# Designing a minibinder against a Rotaria Apple domain-containing protein

The target is an Apple domain-containing protein from Rotaria sp. Silwood2.

Target sequence, possibly a single domain of the protein: MIMSSMIDVEFRCPNASCYPLAKISVSRLLYCQTACLAQERCRTINFHQSNNLCELFAEVPDNNDTILANTGTVLMTIIDGTRVPFD

Starting binder sequence: MNMSIEDWEKLIEKMLEYAREKLKEKYGDVSEETVEKLVLTVASRTGGLIDFDEFKKIVDKILE

Computed backbone of the complex, before any changes:
Amino acid sequence: MIMSSMIDVEFRCPNASCYPLAKISVSRLLYCQTACLAQERCRTINFHQSNNLCELFAEVPDNNDTILANTGTVLMTIIDGTRVPFD
Amino acid sequence: MNMSIEDWEKLIEKMLEYAREKLKEKYGDVSEETVEKLVLTVASRTGGLIDFDEFKKIVDKILE
């Protein structure tokens, strides 16, 4: 498993120094996932199914304060060790 | 990200098509979820974007 998922929740930044690395419009969750894997700092995404909004974050959820209920949104995080050099 | 979103999505669709074909050749019918996982596996190993020729080489090696 490369990324873990939680459905109907979204990642909330824990402080003012946390903000999205990027917000992009993509038609599928898969594209949001690949965008995160292509961004070396990305650890977490929100994908909002209602408007195809993909938000990338450098932080990970670490407690219930960083995870909010939001119907129709998928929260995914990169599993530790997922990014390894090929070769 | 340097590529347009549209160009990015087109590249990923080509990757999906290649992965689907190679998985079907080796294993027969496979779920679309399995195809997507292979594409994501390659992306995770390379740290992101690779060109399509590199993608094909890596898929071929994984499935040999």
């Amino acid at each position: 498993m490369i990324m873990s998922s939680m459905i109907d929740v979204e990642f909330r930044c824990p402080n003012a120094s946390c903000y999205p690395l990027a917000k992009i419009s993509v038609s599928r969750l898969l594209y949001c996932q690949t965008a995160c894997l292509a961004q070396e700092r990305c650890r977490t995404i929100n994908f909002h199914q209602s408007n195809n909004l993909c938000e990338l974050f450098a932080e990970v959820p670490d407690n219930n304060d960083t995870i909010l209920a939001n119907t129709g949104t998928v929260l995914m995080t990169i599993i530790d060790g997922t990014r390894v050099p090929f070769d | 990200m340097n590529m347009s979103i549209e160009d990015w999505e087109k590249l990923i669709e080509k990757m999906l098509e290649y992965a689907r074909e190679k998985l079907k050749e080796k294993y027969g019918d496979v779920s679309e979820e399995t195809v997507e996982k292979l594409v994501l596996t390659v992306a995770s190993r390379t740290g992101g974007l690779i060109d399509f020729d590199e993608f094909k080489k890596i898929v071929d090696k994984i499935l040999e």

The structures and binding effects described here may be plausible, but all are computed rather than measured.

1. What happens with T41D and S44T in the binder's second helix? Predicted affinity decreases, so the starting design remains the incumbent, the best so far. There, T41 grazes target I2 and S44 rests against target T82. The new design cannot be placed reliably on the target. A charge beside the nonpolar I2 or a branched side chain at 44 could be responsible.

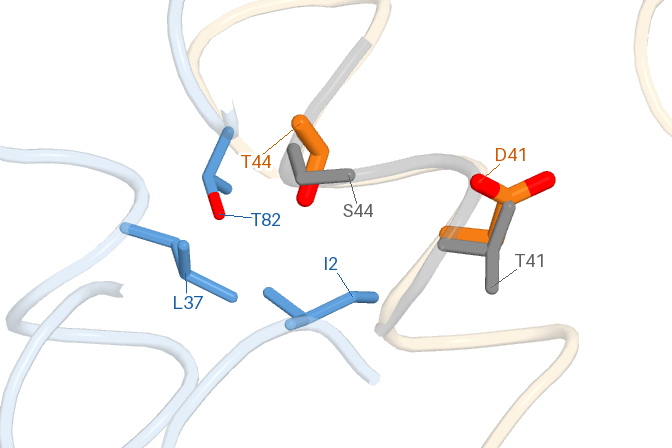
Binder changes S44T and T41D, with old side chains in gray, new ones in orange, and target I2, L37 and T82 in blue. Throughout, dashed lines are the polar contacts of just the one model drawn; a bond that most other predictions lack is treated as absent in the text.

2. How does the binder fare with I12Q in the first helix and L40A in the second? Computed binding goes down sharply. In the incumbent, I12 lies against target Y31 and T34, while L40 covers target L30, Q33 and L37, all on one helix. The new contacts are uncertain, but making one side chain polar and shortening the other probably strips away nonpolar packing.

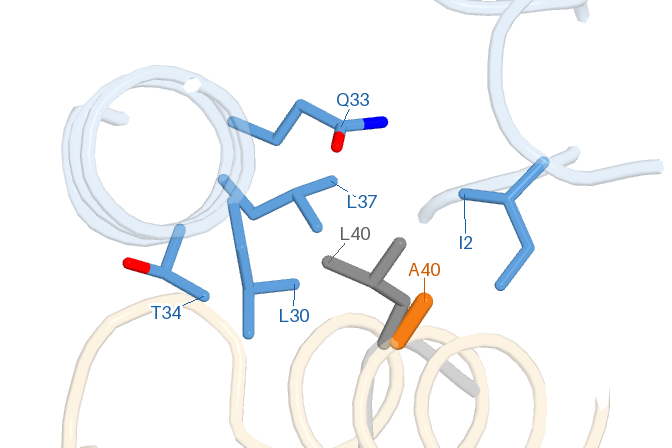
L40A, with the variant overlaid on the incumbent's pose, near target L30, Q33 and L37.

3. What about E13A, S44K and the loop change L49M? The calculation disfavors them and finds no dependable binding arrangement. Binder E13 forms a salt bridge with target R28 and a hydrogen bond to target Y31, neither of which an alanine side chain can make. Lysine puts a long, charged chain where serine meets target T82, while L49 only brushes target A38. The cost cannot be assigned to any one change.

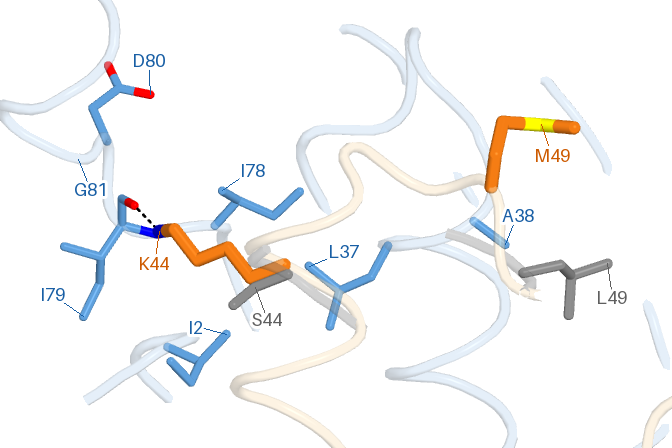
S44K and L49M, shown with target I2, L37, A38 and I78 through G81.

4. Does pairing E13Q with L40H make a difference? Predicted affinity decreases greatly. Glutamine can still form hydrogen bonds, but it lacks the charge for a salt bridge with target R28. Histidine brings a polar ring to the spot where leucine meets target L30 and L37. Either could matter, though there is no trustworthy model of the complex to check.

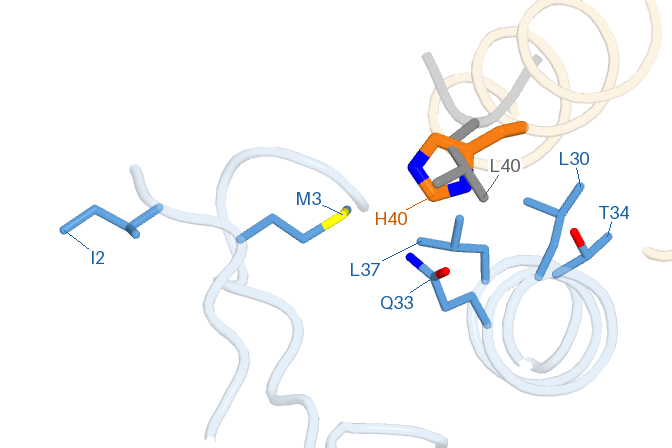
L40H among target residues including L30, Q33, T34 and L37.

5. Where do E9I, E36R and S44D take the design? It is strongly disfavored by the calculation, and its position on the target is unresolved. In the incumbent, E9 hydrogen-bonds to the backbone of target S27, and E36 pairs with target R28. Isoleucine's side chain cannot make that hydrogen bond, and arginine may repel R28. Aspartate at 44 also adds a charge near target T82 that could be costly to bury.

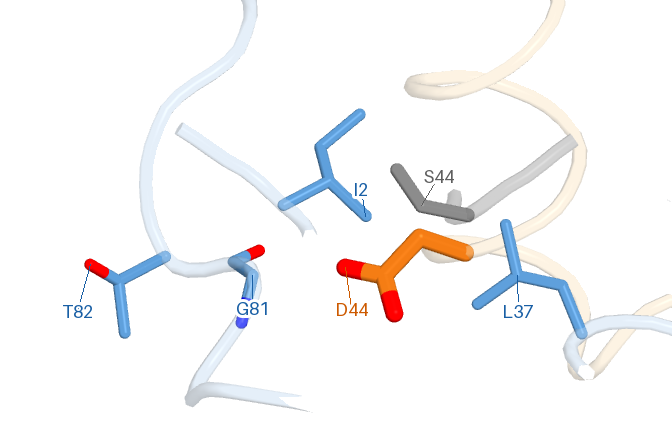
S44D beside target I2, L37, G81 and T82.

6. What does L40N do on its own? Computed binding goes down. Asparagine is close to leucine in size, but its amide is a poor partner for the hydrocarbon side chains of target L30 and L37. Although its contacts cannot be assigned, this single change suggests that leucine's nonpolar character matters at binder position 40.

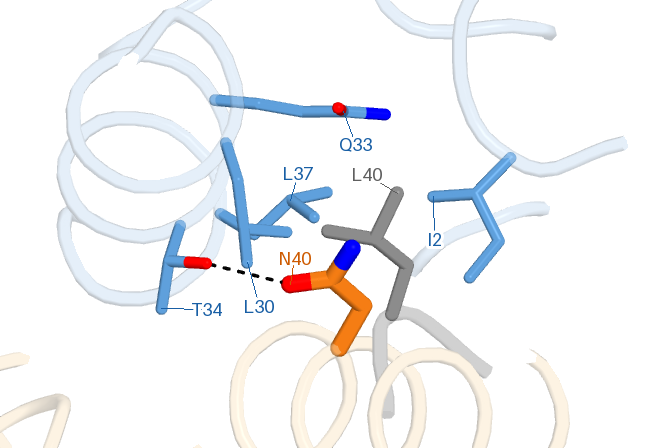
L40N with target I2, L30, Q33, T34 and L37.

7. How do L16E, E36F and L40F work together? They bring a large decrease in predicted affinity, with no reliable structure for the complex. All three original side chains touch target L30. The changes put a charge next to that leucine, remove a salt bridge to target R28, and introduce rigid rings. Shape may matter at 40 as well as hydrophobicity, but this combination cannot establish that.

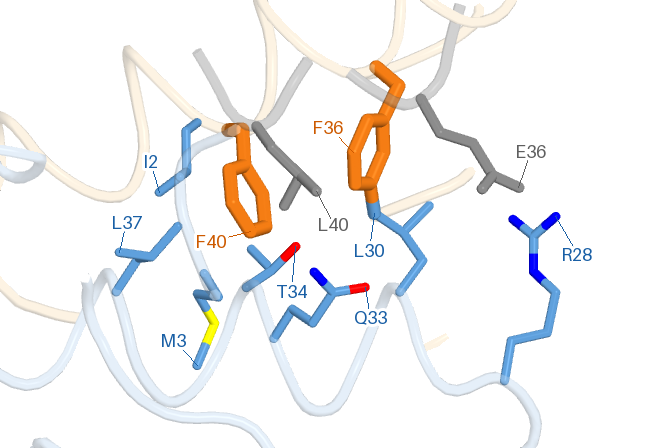
L40F and E36F near target R28, L30, Q33 and L37.

8. What comes of L16M and S44A? Predicted affinity increases, and this design becomes the incumbent. M16 preserves the leucine's contact with target L30. Where S44 leans on target T82, A44 packs against target I2 and makes a backbone-to-backbone hydrogen bond with target V84. A small nonpolar side chain may let the helix settle closer to these loops, although methionine could share the credit.

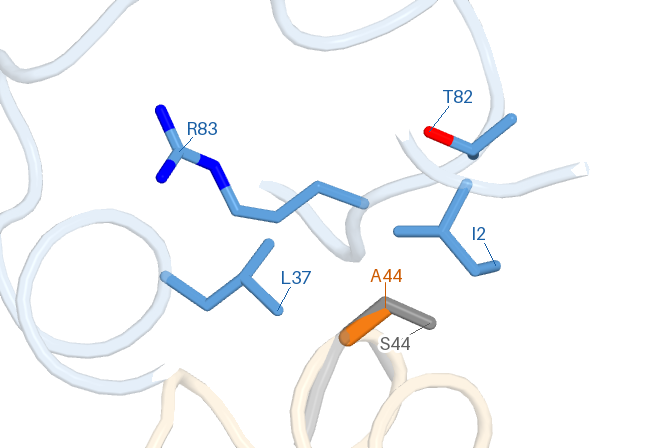
S44A alongside target I2, L37, T82 and R83.

9. And if the first helix takes E6K and E13D? Computed binding goes up, and both changes are carried forward. Position 6 has no persistent target contact before or after. D13 retains the hydrogen bond and packing with target Y31, but gives up the salt bridge to target R28. That bridge appears dispensable here, though the contacts do not explain the gain.

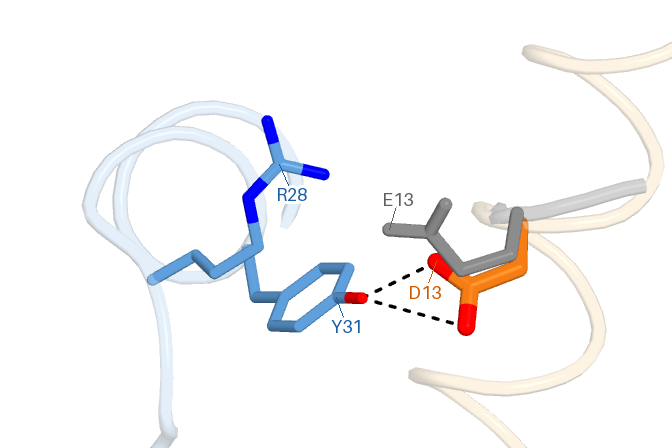
E13D with target R28 and Y31.

10. What is the effect of E36Y, L38F and L49K? The calculation favors the trio, making this the new incumbent. Y36 trades the salt bridge with target R28 for packing and a hydrogen bond with target Q33, while still touching target L30. A ring tipped with a hydroxyl seems suited to this partly polar patch. Binder F38 and K49 have no lasting target contacts, but cannot be ruled out as contributors. Elsewhere, binder W8 gains a hydrogen bond to the backbone of target Y31, binder T41 and A44 gain packing with target I2 and T82 respectively, and binder A43 leaves target L37.

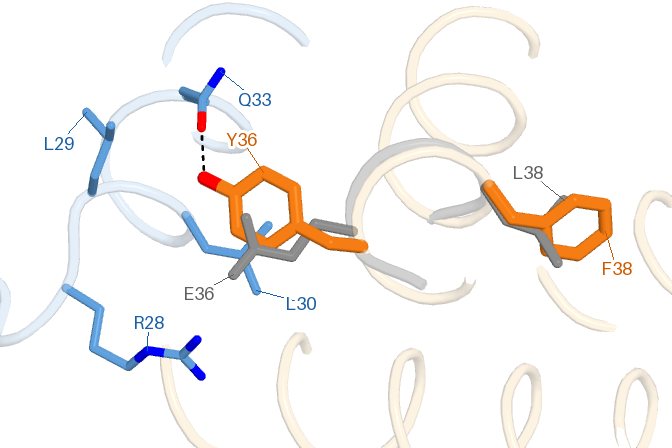
E36Y and L38F, shown with target R28, L29, L30 and Q33.

11. How does the second helix respond to T41F and A44M? Computed binding goes down steeply. Despite its size, F41 only skims target I2, against which threonine packs. M44 keeps target T82 but loses I2. Binder L40 picks up target L37, while binder R45, I58 and K61 all lose contacts with target F86. The added bulk may push the target's terminal segments out of place.

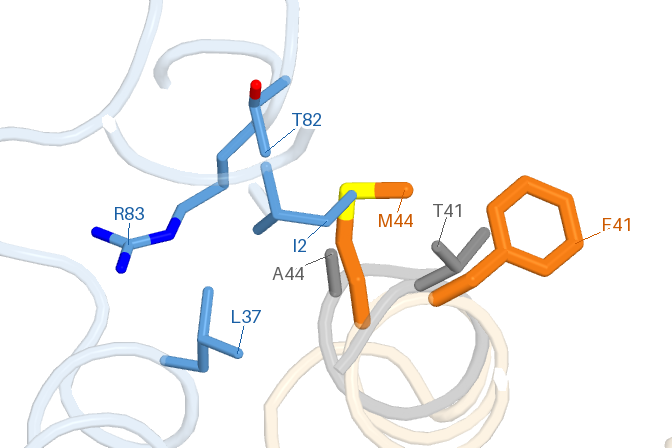
A44M and T41F near target I2, L37, T82 and R83.

12. What if isoleucine goes in twice, as Y36I and R45I? Predicted affinity is essentially unchanged, and the incumbent stays. I36 makes only glancing contact with target R28 and L30, losing the hydrogen bond to target Q33. I45 gives up arginine's packing and backbone hydrogen bond with target F86, which binder I58 and K61 also leave. These losses do not account for the even result, and the two changes might offset each other.

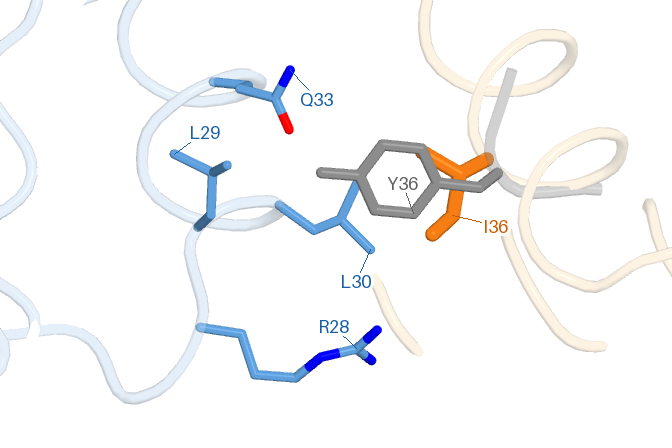
Y36I beside target R28, L29, L30 and Q33.

13. What does R45Q do alone? Computed binding goes up, and the change joins the incumbent. Q45 rests on target V84, whereas arginine engages target F86. Binder A44 recovers its backbone hydrogen bond to V84 while releasing target T82, and binder I50 and I58 lose target T34 and F86 respectively. The shorter, neutral side chain may allow a better fit against the backbone of the target's tail.

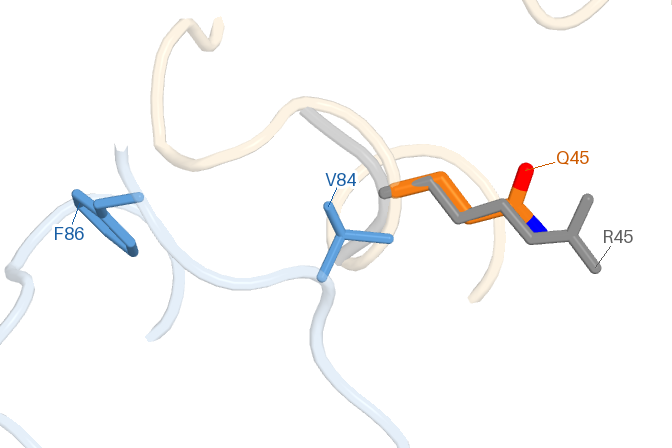
R45Q with target V84 and F86.

14. How does G48N play out in the binder's loop? It is heavily disfavored by the calculation. Glycine lightly touches target L37, A38 and F86. Asparagine packs against target E40 and F86 and hydrogen-bonds to that glutamate, while binder I50 shifts from target L37 to T34. The added contacts evidently do not compensate for something else, perhaps the close approach or backbone shape that glycine permits.

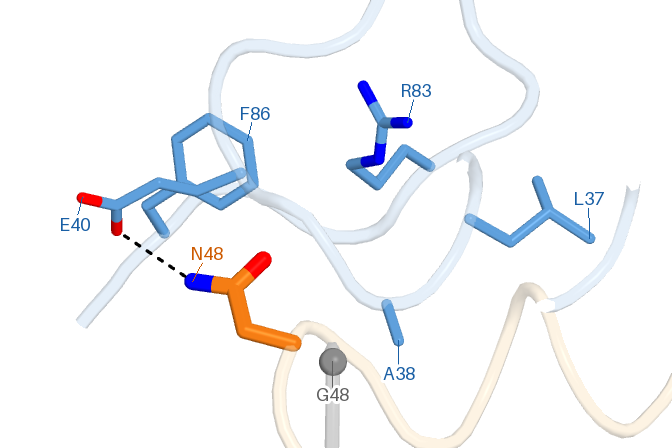
G48N among target L37, A38, E40, R83 and F86.

15. What follows from W8M and I50M? Predicted affinity decreases substantially. In the incumbent, W8 spreads across target T34, A35 and A38 and hydrogen-bonds to the backbone of target Y31, while I50 covers target L37 and A38. The new complex is too uncertain to interpret. Methionine is nonpolar too, but it lacks tryptophan's broad ring and side-chain NH, as well as isoleucine's branching, so either replacement could loosen the fit.

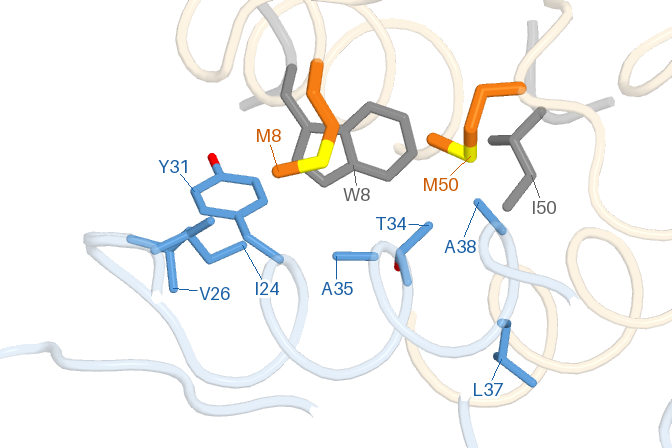
W8M and I50M with target residues including Y31, T34, A35, L37 and A38.

16. What about G47Y, also in the loop? Computed binding goes down by a wide margin. Glycine sits at the edge of contact with target V84, P85 and F86, and tyrosine packs against the first two. As with G48N, binder I50 moves from target L37 to T34. The repeated shift suggests that these larger residues disturb how the loop sits.

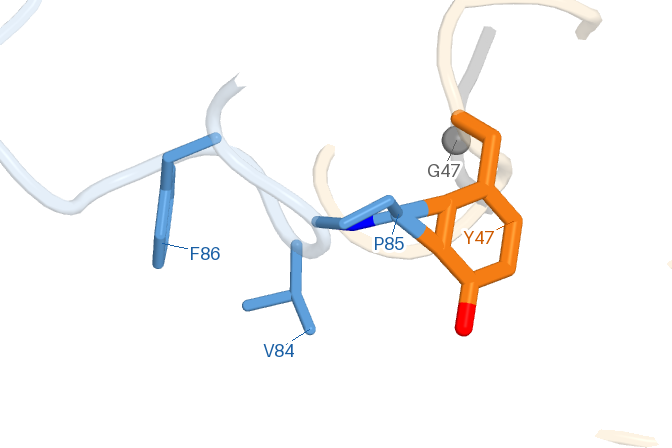
G47Y next to target V84, P85 and F86.

17. What does E9D do in the first helix? The calculation strongly disfavors it and yields no convincing placement on the target. Binder E9 hydrogen-bonds to both the backbone and side chain of target S27 and lies against target Y31. Aspartate keeps the charge but is one carbon shorter, so insufficient reach is a likely explanation.

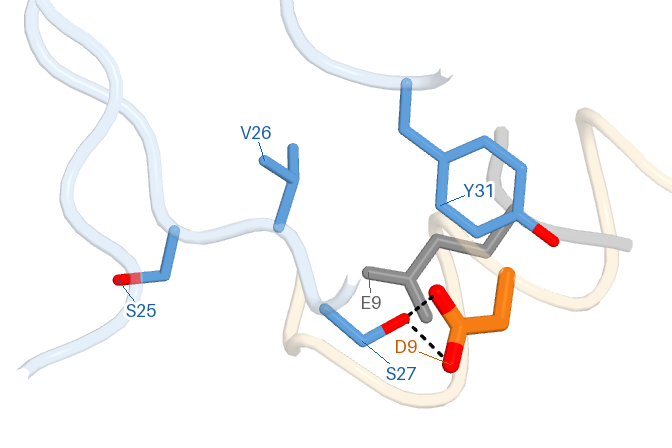
E9D near target S25, V26, S27 and Y31.

The best overall is design 13, which carries E6K, E13D, L16M, E36Y, L38F, S44A, R45Q and L49K. Its predicted affinity is far above that of the start, and its interface is modelled with confidence.

Final binder sequence: MNMSIKDWEKLIDKMMEYAREKLKEKYGDVSEETVYKFVLTVAAQTGGKIDFDEFKKIVDKILE

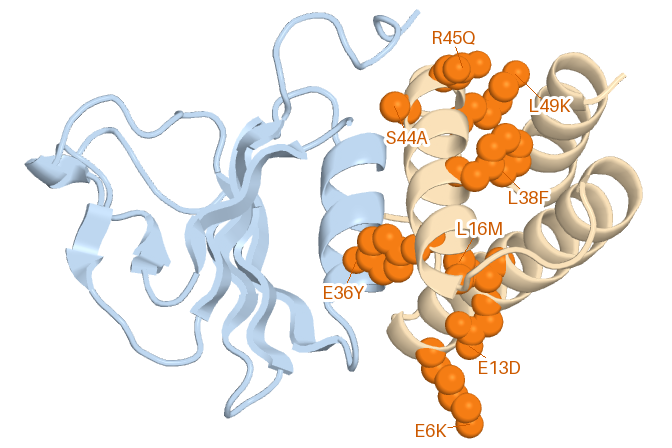
The whole final complex, with the target in pale blue, the binder in pale orange, and side chains that differ from the start as orange spheres.

The predictions favor a binder that covers the target helix from L30 to A38 with well-fitted nonpolar side chains. Binder W8, I12, M16, L40 and I50 do this job, while I5 reaches target I24. Every design replacing binder L40 is disfavored, though only L40N tests that position alone.

Among the polar contacts, the calculation prefers glutamate to aspartate at binder position 9, facing target S27. The best design also pairs binder D13 with target Y31 and binder Y36 with target Q33. Neither change is tested alone, but they suggest that the original salt bridges to target R28 are optional.

Near target I2 and V84, the favored combination is threonine at 41, a small alanine at 44 and a neutral glutamine at 45, followed by glycines at 47 and 48. The predictions argue against a polar residue at 40, a shorter acid at 9 and, more tentatively, bulk or charge at 41 and 44. They also favor leaving the loop glycines in place, even where a larger side chain would add contacts.